# Variants of a minibinder against NADPH-dependent 7-cyano-7-deazaguanine reductase

The target was NADPH-dependent 7-cyano-7-deazaguanine reductase from the PVC group.

Target sequence: MARKAKSARLTLLGRSEARIPASPAEVTLETFSNPARRNYRIHFETSDFTALCPVTGQADFAKIEIDYIPDKFCIESKSLKFYLASFRNERGFNEAITNRILDDFIRACEPREANITASFSARGGIALTVRASFPDRSAERDSVEPAKSDGSAARRPAARR

Starting binder sequence: ELYVTINLDDDEAYDRFADLFKKNGVKNLDDFDDFIEKEFGDDEDFEFYLKLYYYYFAAMLEQ

A model of the two together, with the target as the first chain:
């Protein structure tokens, strides 16, 4: 049986007072239909991501960026925020956490393509950037970049309203 | 390709867009098309505003 993604019922929009779940396994990433089915790229970002170091149990902090080209479904942004926040007590290597997020994302909305970049804060002068892509078509060459001062972002401007 | 950035740290974005659409009587896709053309039809960045506003409106239609 083909499994249909849940669509059309969003539970977090508006003034929901939902508590942040204890783990990502307790979160359903919500979707809504892409009525135009247009080929446009949507970029999600947050600077508030945290999870736990698997060795020391101390918090790791990261900026998370996810971009995708939707097919039939778009990811609802508030559910994504709750899903990412639910990692606050997860222990895991940065690479495993990053790939888990991408896998859950693609399972939820079945995009044409999706990419995640997780930029973990420097430790001892070394920053770790983890990138993963769907479809997986490229070598992961940028996982060894050393920490640098932030260069200017070469992204197109975003409007917020 | 033009893309749209959604900042997950902006907790009020949906409320701002919901209030905007309600104030302007935008209840369906035909209303949305009329609204976006009226507000941004002559704007050089029309496609950017179309995609940004459409994301939030489409999410609201599914409530």

All complexes were modelled, and the binding outcomes drawn from them are predictions rather than measurements.

## 1. L8Y

L8Y was predicted to diminish binding sharply. In the starting design, this loop leucine lay against target F44, E45, T46, S77 and L80, while its backbone hydrogen-bonded to E45 and K81. The mutant could not be placed reliably, possibly because tyrosine was too bulky for the site.

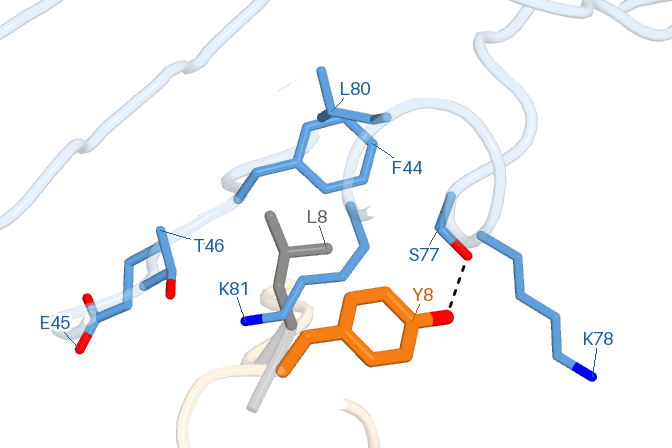
L8Y near target F44, S77 and L80, with the old side chain gray, the new one orange and target residues blue. Dashes in these pictures mark polar contacts in a single prediction; some don't hold up in repeat predictions, and the text doesn't count them.

## 2. F17P

Computed binding went down steeply with F17P. Binder F17, in helix 1, had no stable target contact, and the mutant had no dependable pose. Proline lacks a backbone amide hydrogen and may have disrupted the helix.

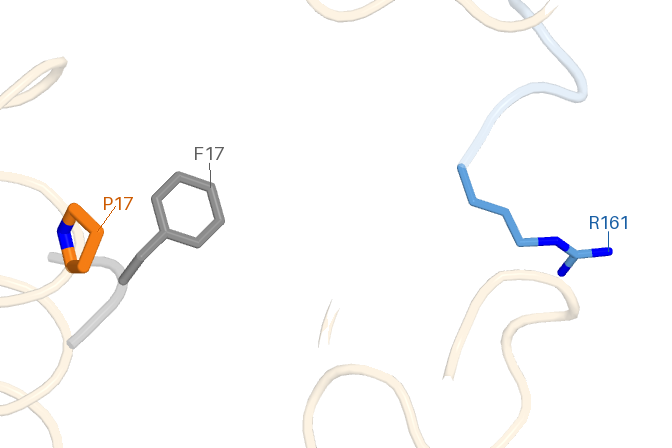
F17P, shown with target R161.

## 3. L8V/A58K

Predicted affinity was much lower for L8V/A58K, whose placement was uncertain. Valine may have fallen short of the surface that binder L8 covered, while lysine put a long, charged side chain where A58, in helix 3, had met nonpolar target F32 and P35. Either change could have been responsible.

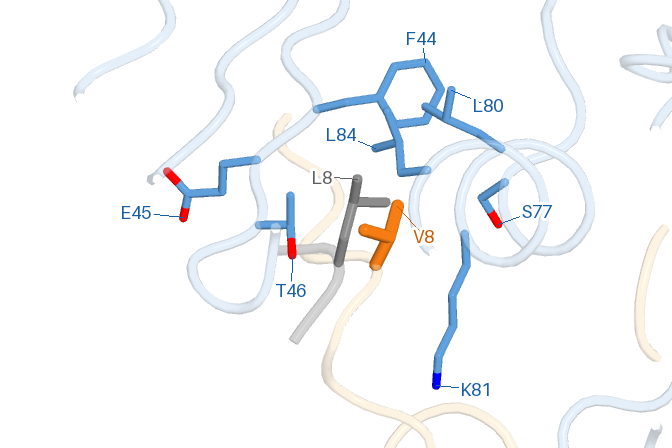
L8V among target F44, T46, L80 and L84.

## 4. V4D/D9L

V4D/D9L was predicted to diminish binding greatly, and no reliable complex emerged. Binder V4 had paired its strand backbone with target R41 and H43, an arrangement that aspartate, a poor strand former, might weaken. In the binder loop, leucine removed a negative charge near target D48 but could not reproduce the polar side chain of D9, which had hydrogen-bonded to target T46 and the S47 backbone.

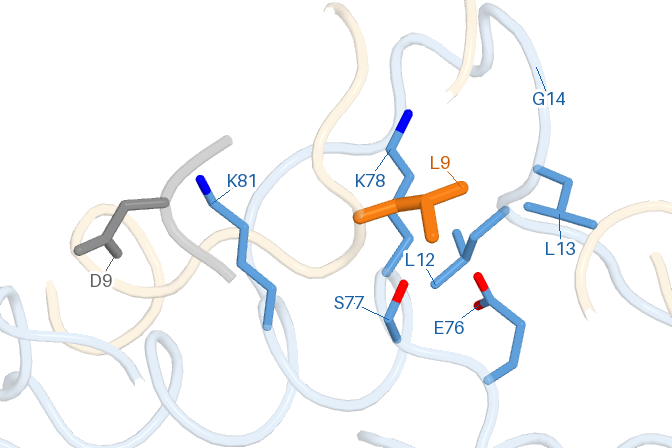
D9L laid onto the parent pose, with target E76, S77, K78 and K81.

## 5. E62A

Computed binding went up substantially with E62A, which became the parent sequence. Near the end of helix 3, the glutamate had touched target L10 and F32 and hydrogen-bonded to S33, whereas alanine made no lasting contact.

The binder shifted: its L2 gained packing against target Y40 and a backbone bond to R41, and its Y3 bonded to target H43, although its Y14 left target E76. The glutamate may have held the binder in a less favorable position despite making contacts of its own.

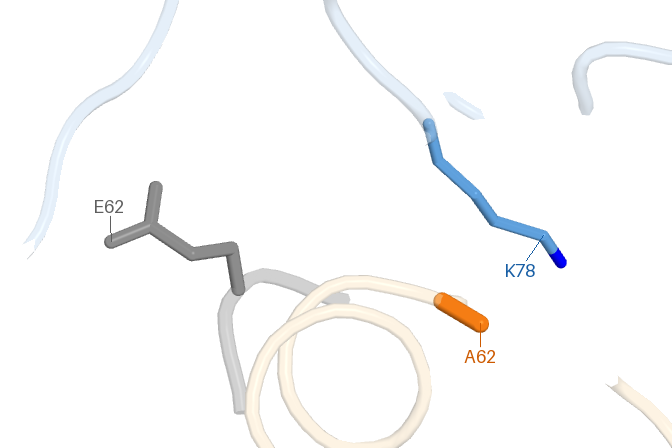
E62A near target K78, with the old binder laid onto the new pose.

## 6. V4E/L8D

Relative to the new parent, V4E/L8D had far lower predicted affinity. Binder V4 had rested on target I42, and binder L8 on a patch including F44 and L80. Burying carboxylates there would probably be costly, though the mutant gave no trustworthy pose to confirm this.

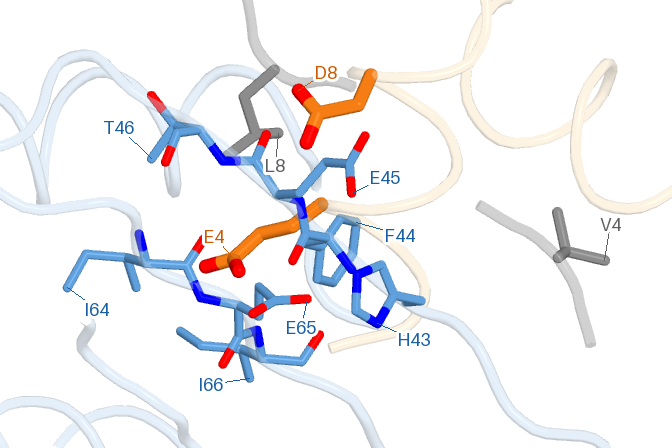
V4E/L8D laid onto the parent pose, with target H43, F44, E45 and T46.

## 7. I6Y/Y53M

I6Y/Y53M sent computed binding far down. In the binder strand, I6 had packed against target F44 and made backbone bonds to H43 and E45; in helix 3, Y53 had contacted target F32 and P35. Crowding at position 6 or loss of the ring at 53 could have contributed, but the mutant's orientation was unresolved.

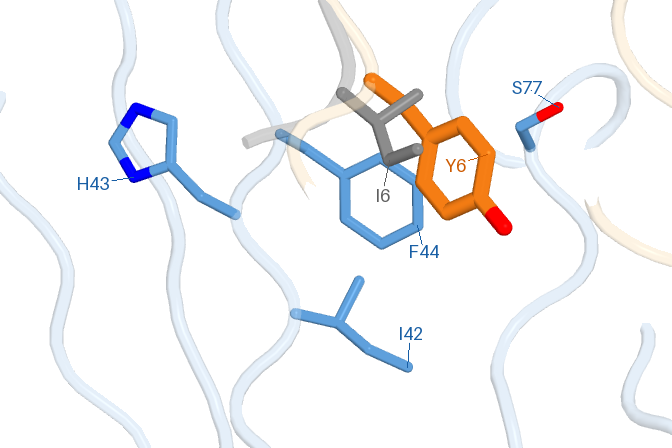
I6Y beside target I42, H43, F44 and S77.

## 8. K51L/Y54M

K51L/Y54M was predicted to boost binding, and both helix 3 changes joined E62A in the parent sequence. Binder K51 had lacked a consistent partner, whereas leucine reached the largely hydrophobic target residues P35, Y40 and I42.

Binder Y54 had occupied a site formed by target F32, I42, F44 and C74, hydrogen-bonding to Y68. In the shifted pose, M54 lay against target F32 and P35, and binder Y55 took over that site. Binder E47 also gained contacts with target A36 and R37. Better nonpolar coverage was a plausible explanation, but neither change was tested alone.

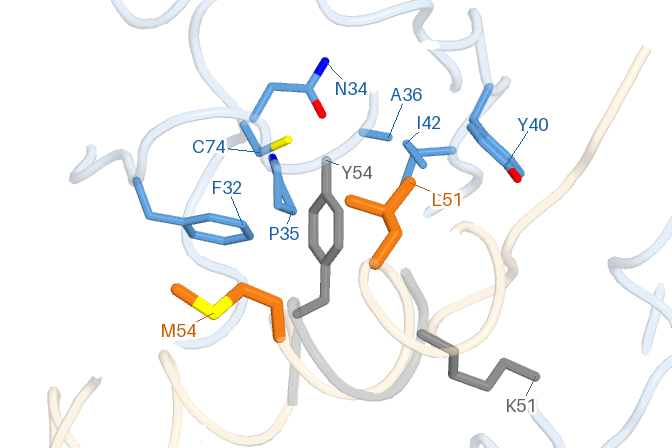
K51L/Y54M near target F32, P35, Y40 and I42, with the old binder laid onto the new pose.

## 9. T5S/Y55M

Predicted affinity was much lower with T5S/Y55M. In the strand, serine gained a hydrogen bond to target H43, which threonine had only brushed. Methionine at 55, however, merely grazed target S77, giving up the tyrosine's hydrophobic site and its bond to target Y68. That loss was the likelier cause, although the changes were not separated.

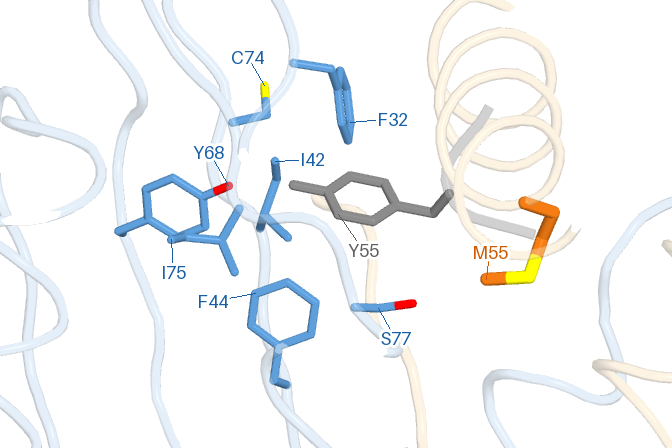
Y55M with target F32, I42, F44 and Y68.

## 10. E1W/A59Q

E1W/A59Q was predicted to diminish binding strongly. At the binder's N terminus, tryptophan exchanged a salt bridge with target R41 for packing against N39. In helix 3, A59 had touched target K78, while glutamine reached F32 and hydrogen-bonded to E76 and S77. These additions apparently failed to offset the lost bridge and a shift that separated binder L2 from target Y40.

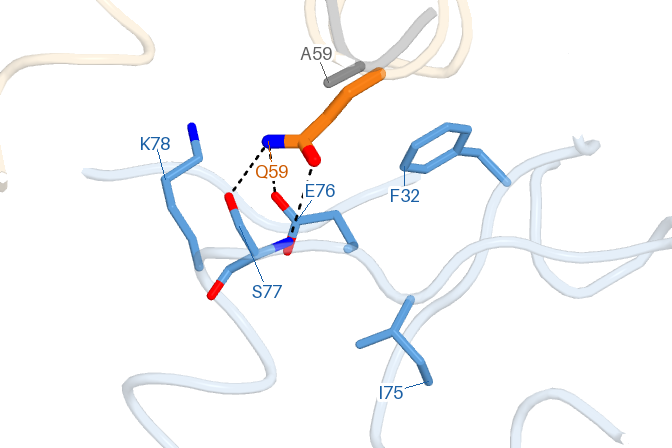
A59Q near target F32, E76 and S77, with the old binder laid onto the new pose.

## 11. F17M

Computed binding went down with F17M. Neither side chain engaged the target consistently, although the pose moved and binder A62 left target E76. The contacts explained little; as with F17P, an effect on the binder's own fold was possible.

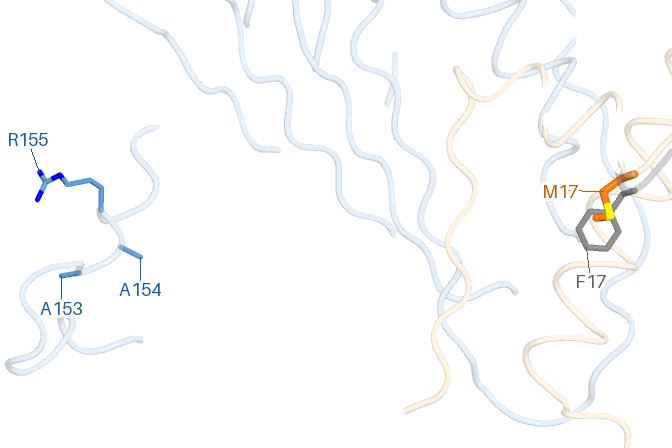
F17M with target A153, A154 and R155.

## 12. E1D/F17M

With E1D/F17M, predicted affinity was far lower than for the parent sequence. The shorter aspartate kept the charge but lost the salt bridge to target R41, M17 again had no regular partner, and the binder adopted a different pose. Since F17M alone cost less, E1D appeared to add to the loss.

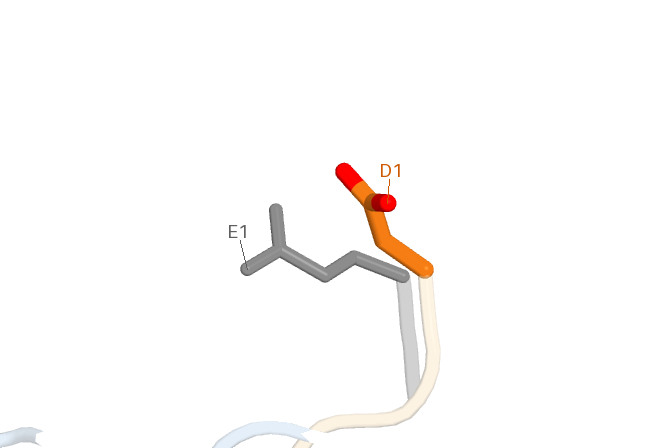
E1D with the old binder laid onto the new pose and no target residue close enough to draw.

## 13. Y55W

Y55W alone was predicted to diminish binding severely. Tryptophan retained neither the tyrosine's packing against target F32, I42, F44 and C74 nor its bond to Y68, and the pose shifted. Together with the mutant carrying Y55M, this suggested that the site suited tyrosine's particular shape and hydroxyl, beyond hydrophobicity alone.

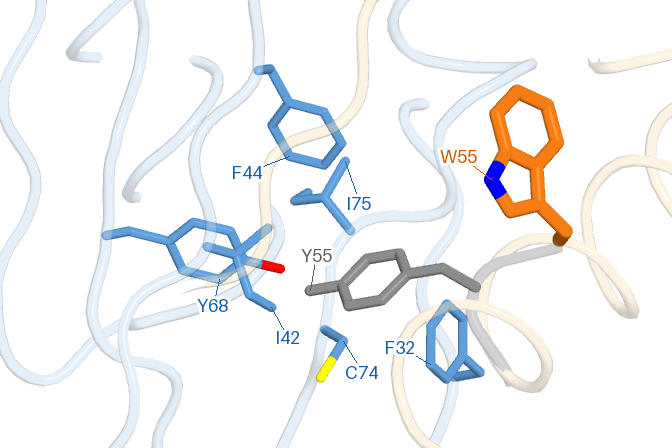
Y55W with target F32, F44, Y68 and C74.

## 14. V4A/F40I

V4A/F40I had lower predicted affinity. Alanine preserved the backbone bonds to target R41 and H43 but no longer reached I42, suggesting that side-chain packing supplemented strand pairing. Binder position 40, in helix 2, had no persistent target contact before or after, so any effect there was probably indirect.

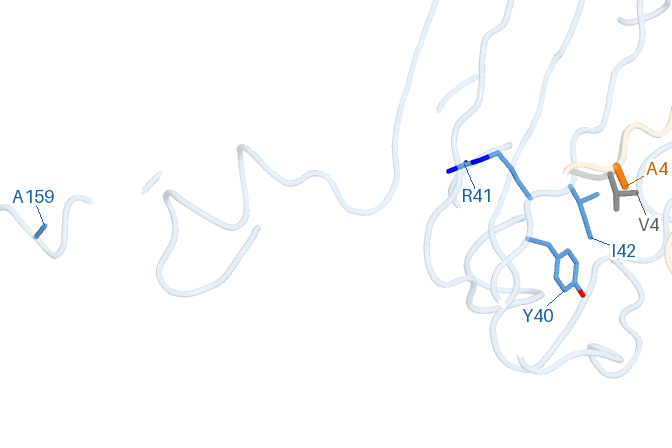
V4A beside target Y40, R41 and I42.

## 15. E1A/F48L

Computed binding went down for E1A/F48L. Alanine lost the salt bridge to target R41, and leucine in helix 3 lost the packing and backbone hydrogen bond that F48 had made with target Y40. The decline was milder than for E1W/A59Q or E1D/F17M, so the missing bridge was unlikely to explain those outcomes fully.

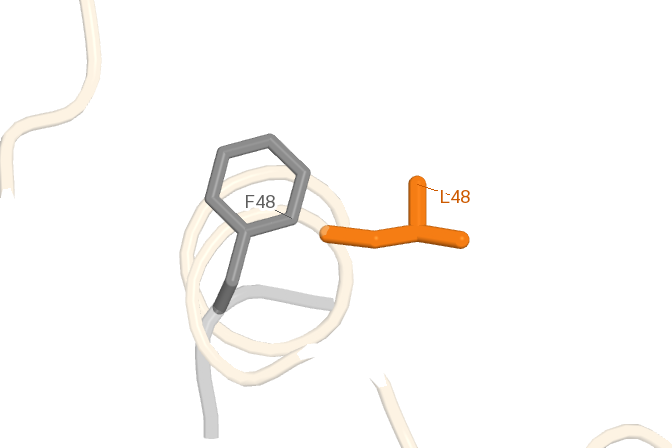
F48L with the old binder laid onto the new pose and no target residue within drawing range.

## 16. L51Y

Predicted affinity was much lower after L51Y. Tyrosine kept none of the leucine's contacts with target P35, Y40 and I42, and binder E47 lost its hold on target A36 and R37. As lysine had also engaged this patch poorly, a moderately sized aliphatic side chain seemed the best fit.

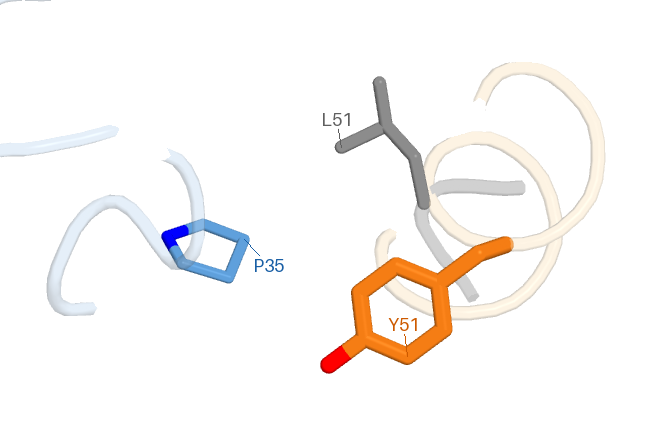
L51Y near target P35, with the old binder laid onto the new pose.

## 17. L2Y/Y14L

L2Y/Y14L was predicted to diminish binding greatly. In the strand, tyrosine kept the leucine's contacts with target Y40 and R41 and added packing and a hydrogen bond at R38. In helix 1, leucine forfeited the bond from Y14 to target S77 and its packing against K78. That loss or the accompanying shift may have outweighed the gain.

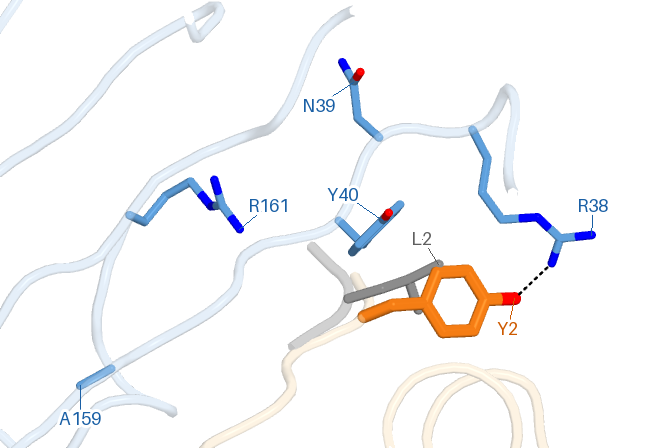
L2Y beside target R38, N39 and Y40.

## 18. R16S

R16S brought computed binding down. Neither residue at this helix 1 position held a target contact, yet the pose shifted and binder V4 and E47 lost packing. Serine's weaker helix propensity might have mattered, but no direct contact explained the result.

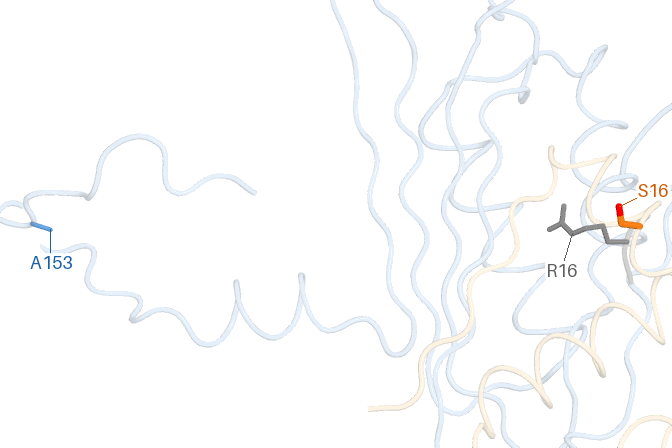
R16S, shown with target A153.

## The preferred design and its interface

The best design overall was K51L/Y54M/E62A, with far higher predicted affinity than the starting sequence.

Final binder sequence: ELYVTINLDDDEAYDRFADLFKKNGVKNLDDFDDFIEKEFGDDEDFEFYLLLYMYYFAAMLAQ

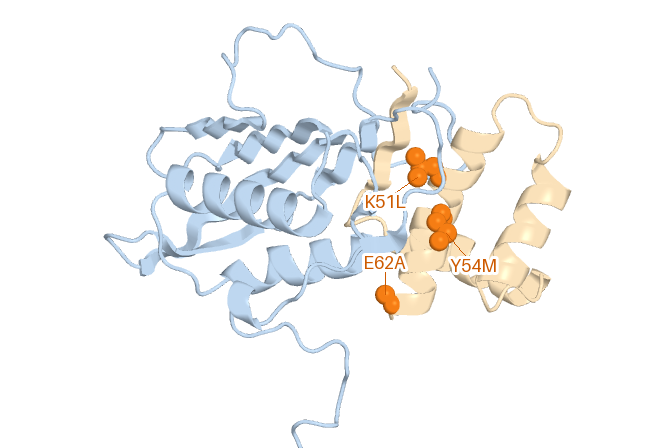
The final complex, with the target pale blue, the binder pale orange and side chains differing from the start as orange spheres.

The predictions favored a binder strand paired with the backbone of target R41, H43 and E45, with aliphatic side chains at binder positions 2, 4, 6 and 8 covering target Y40, I42, F44 and L80. Polar contacts flanked this strand: binder E1 and D11 formed salt bridges with target R41 and K81, while binder D9 and Y14 hydrogen-bonded to target T46 and S77. Their individual contributions were less certain.

In helix 3, the models preferred leucine at 51 against target P35, Y40 and I42, and tyrosine at 55 in the hydrophobic site beside target Y68. Alanine was clearly favored over glutamate at 62, whereas support for binder F48 and M54 came only from paired changes.

The predictions argued against larger aromatics at binder positions 8, 51 and 55, against replacing R16 or F17 despite their lack of stable target contacts, and, from paired changes, against acidic residues at 4 and 8. Overall, they favored closely fitting nonpolar side chains on an intact strand and helix over extra hydrogen bonds gained at the expense of that fit.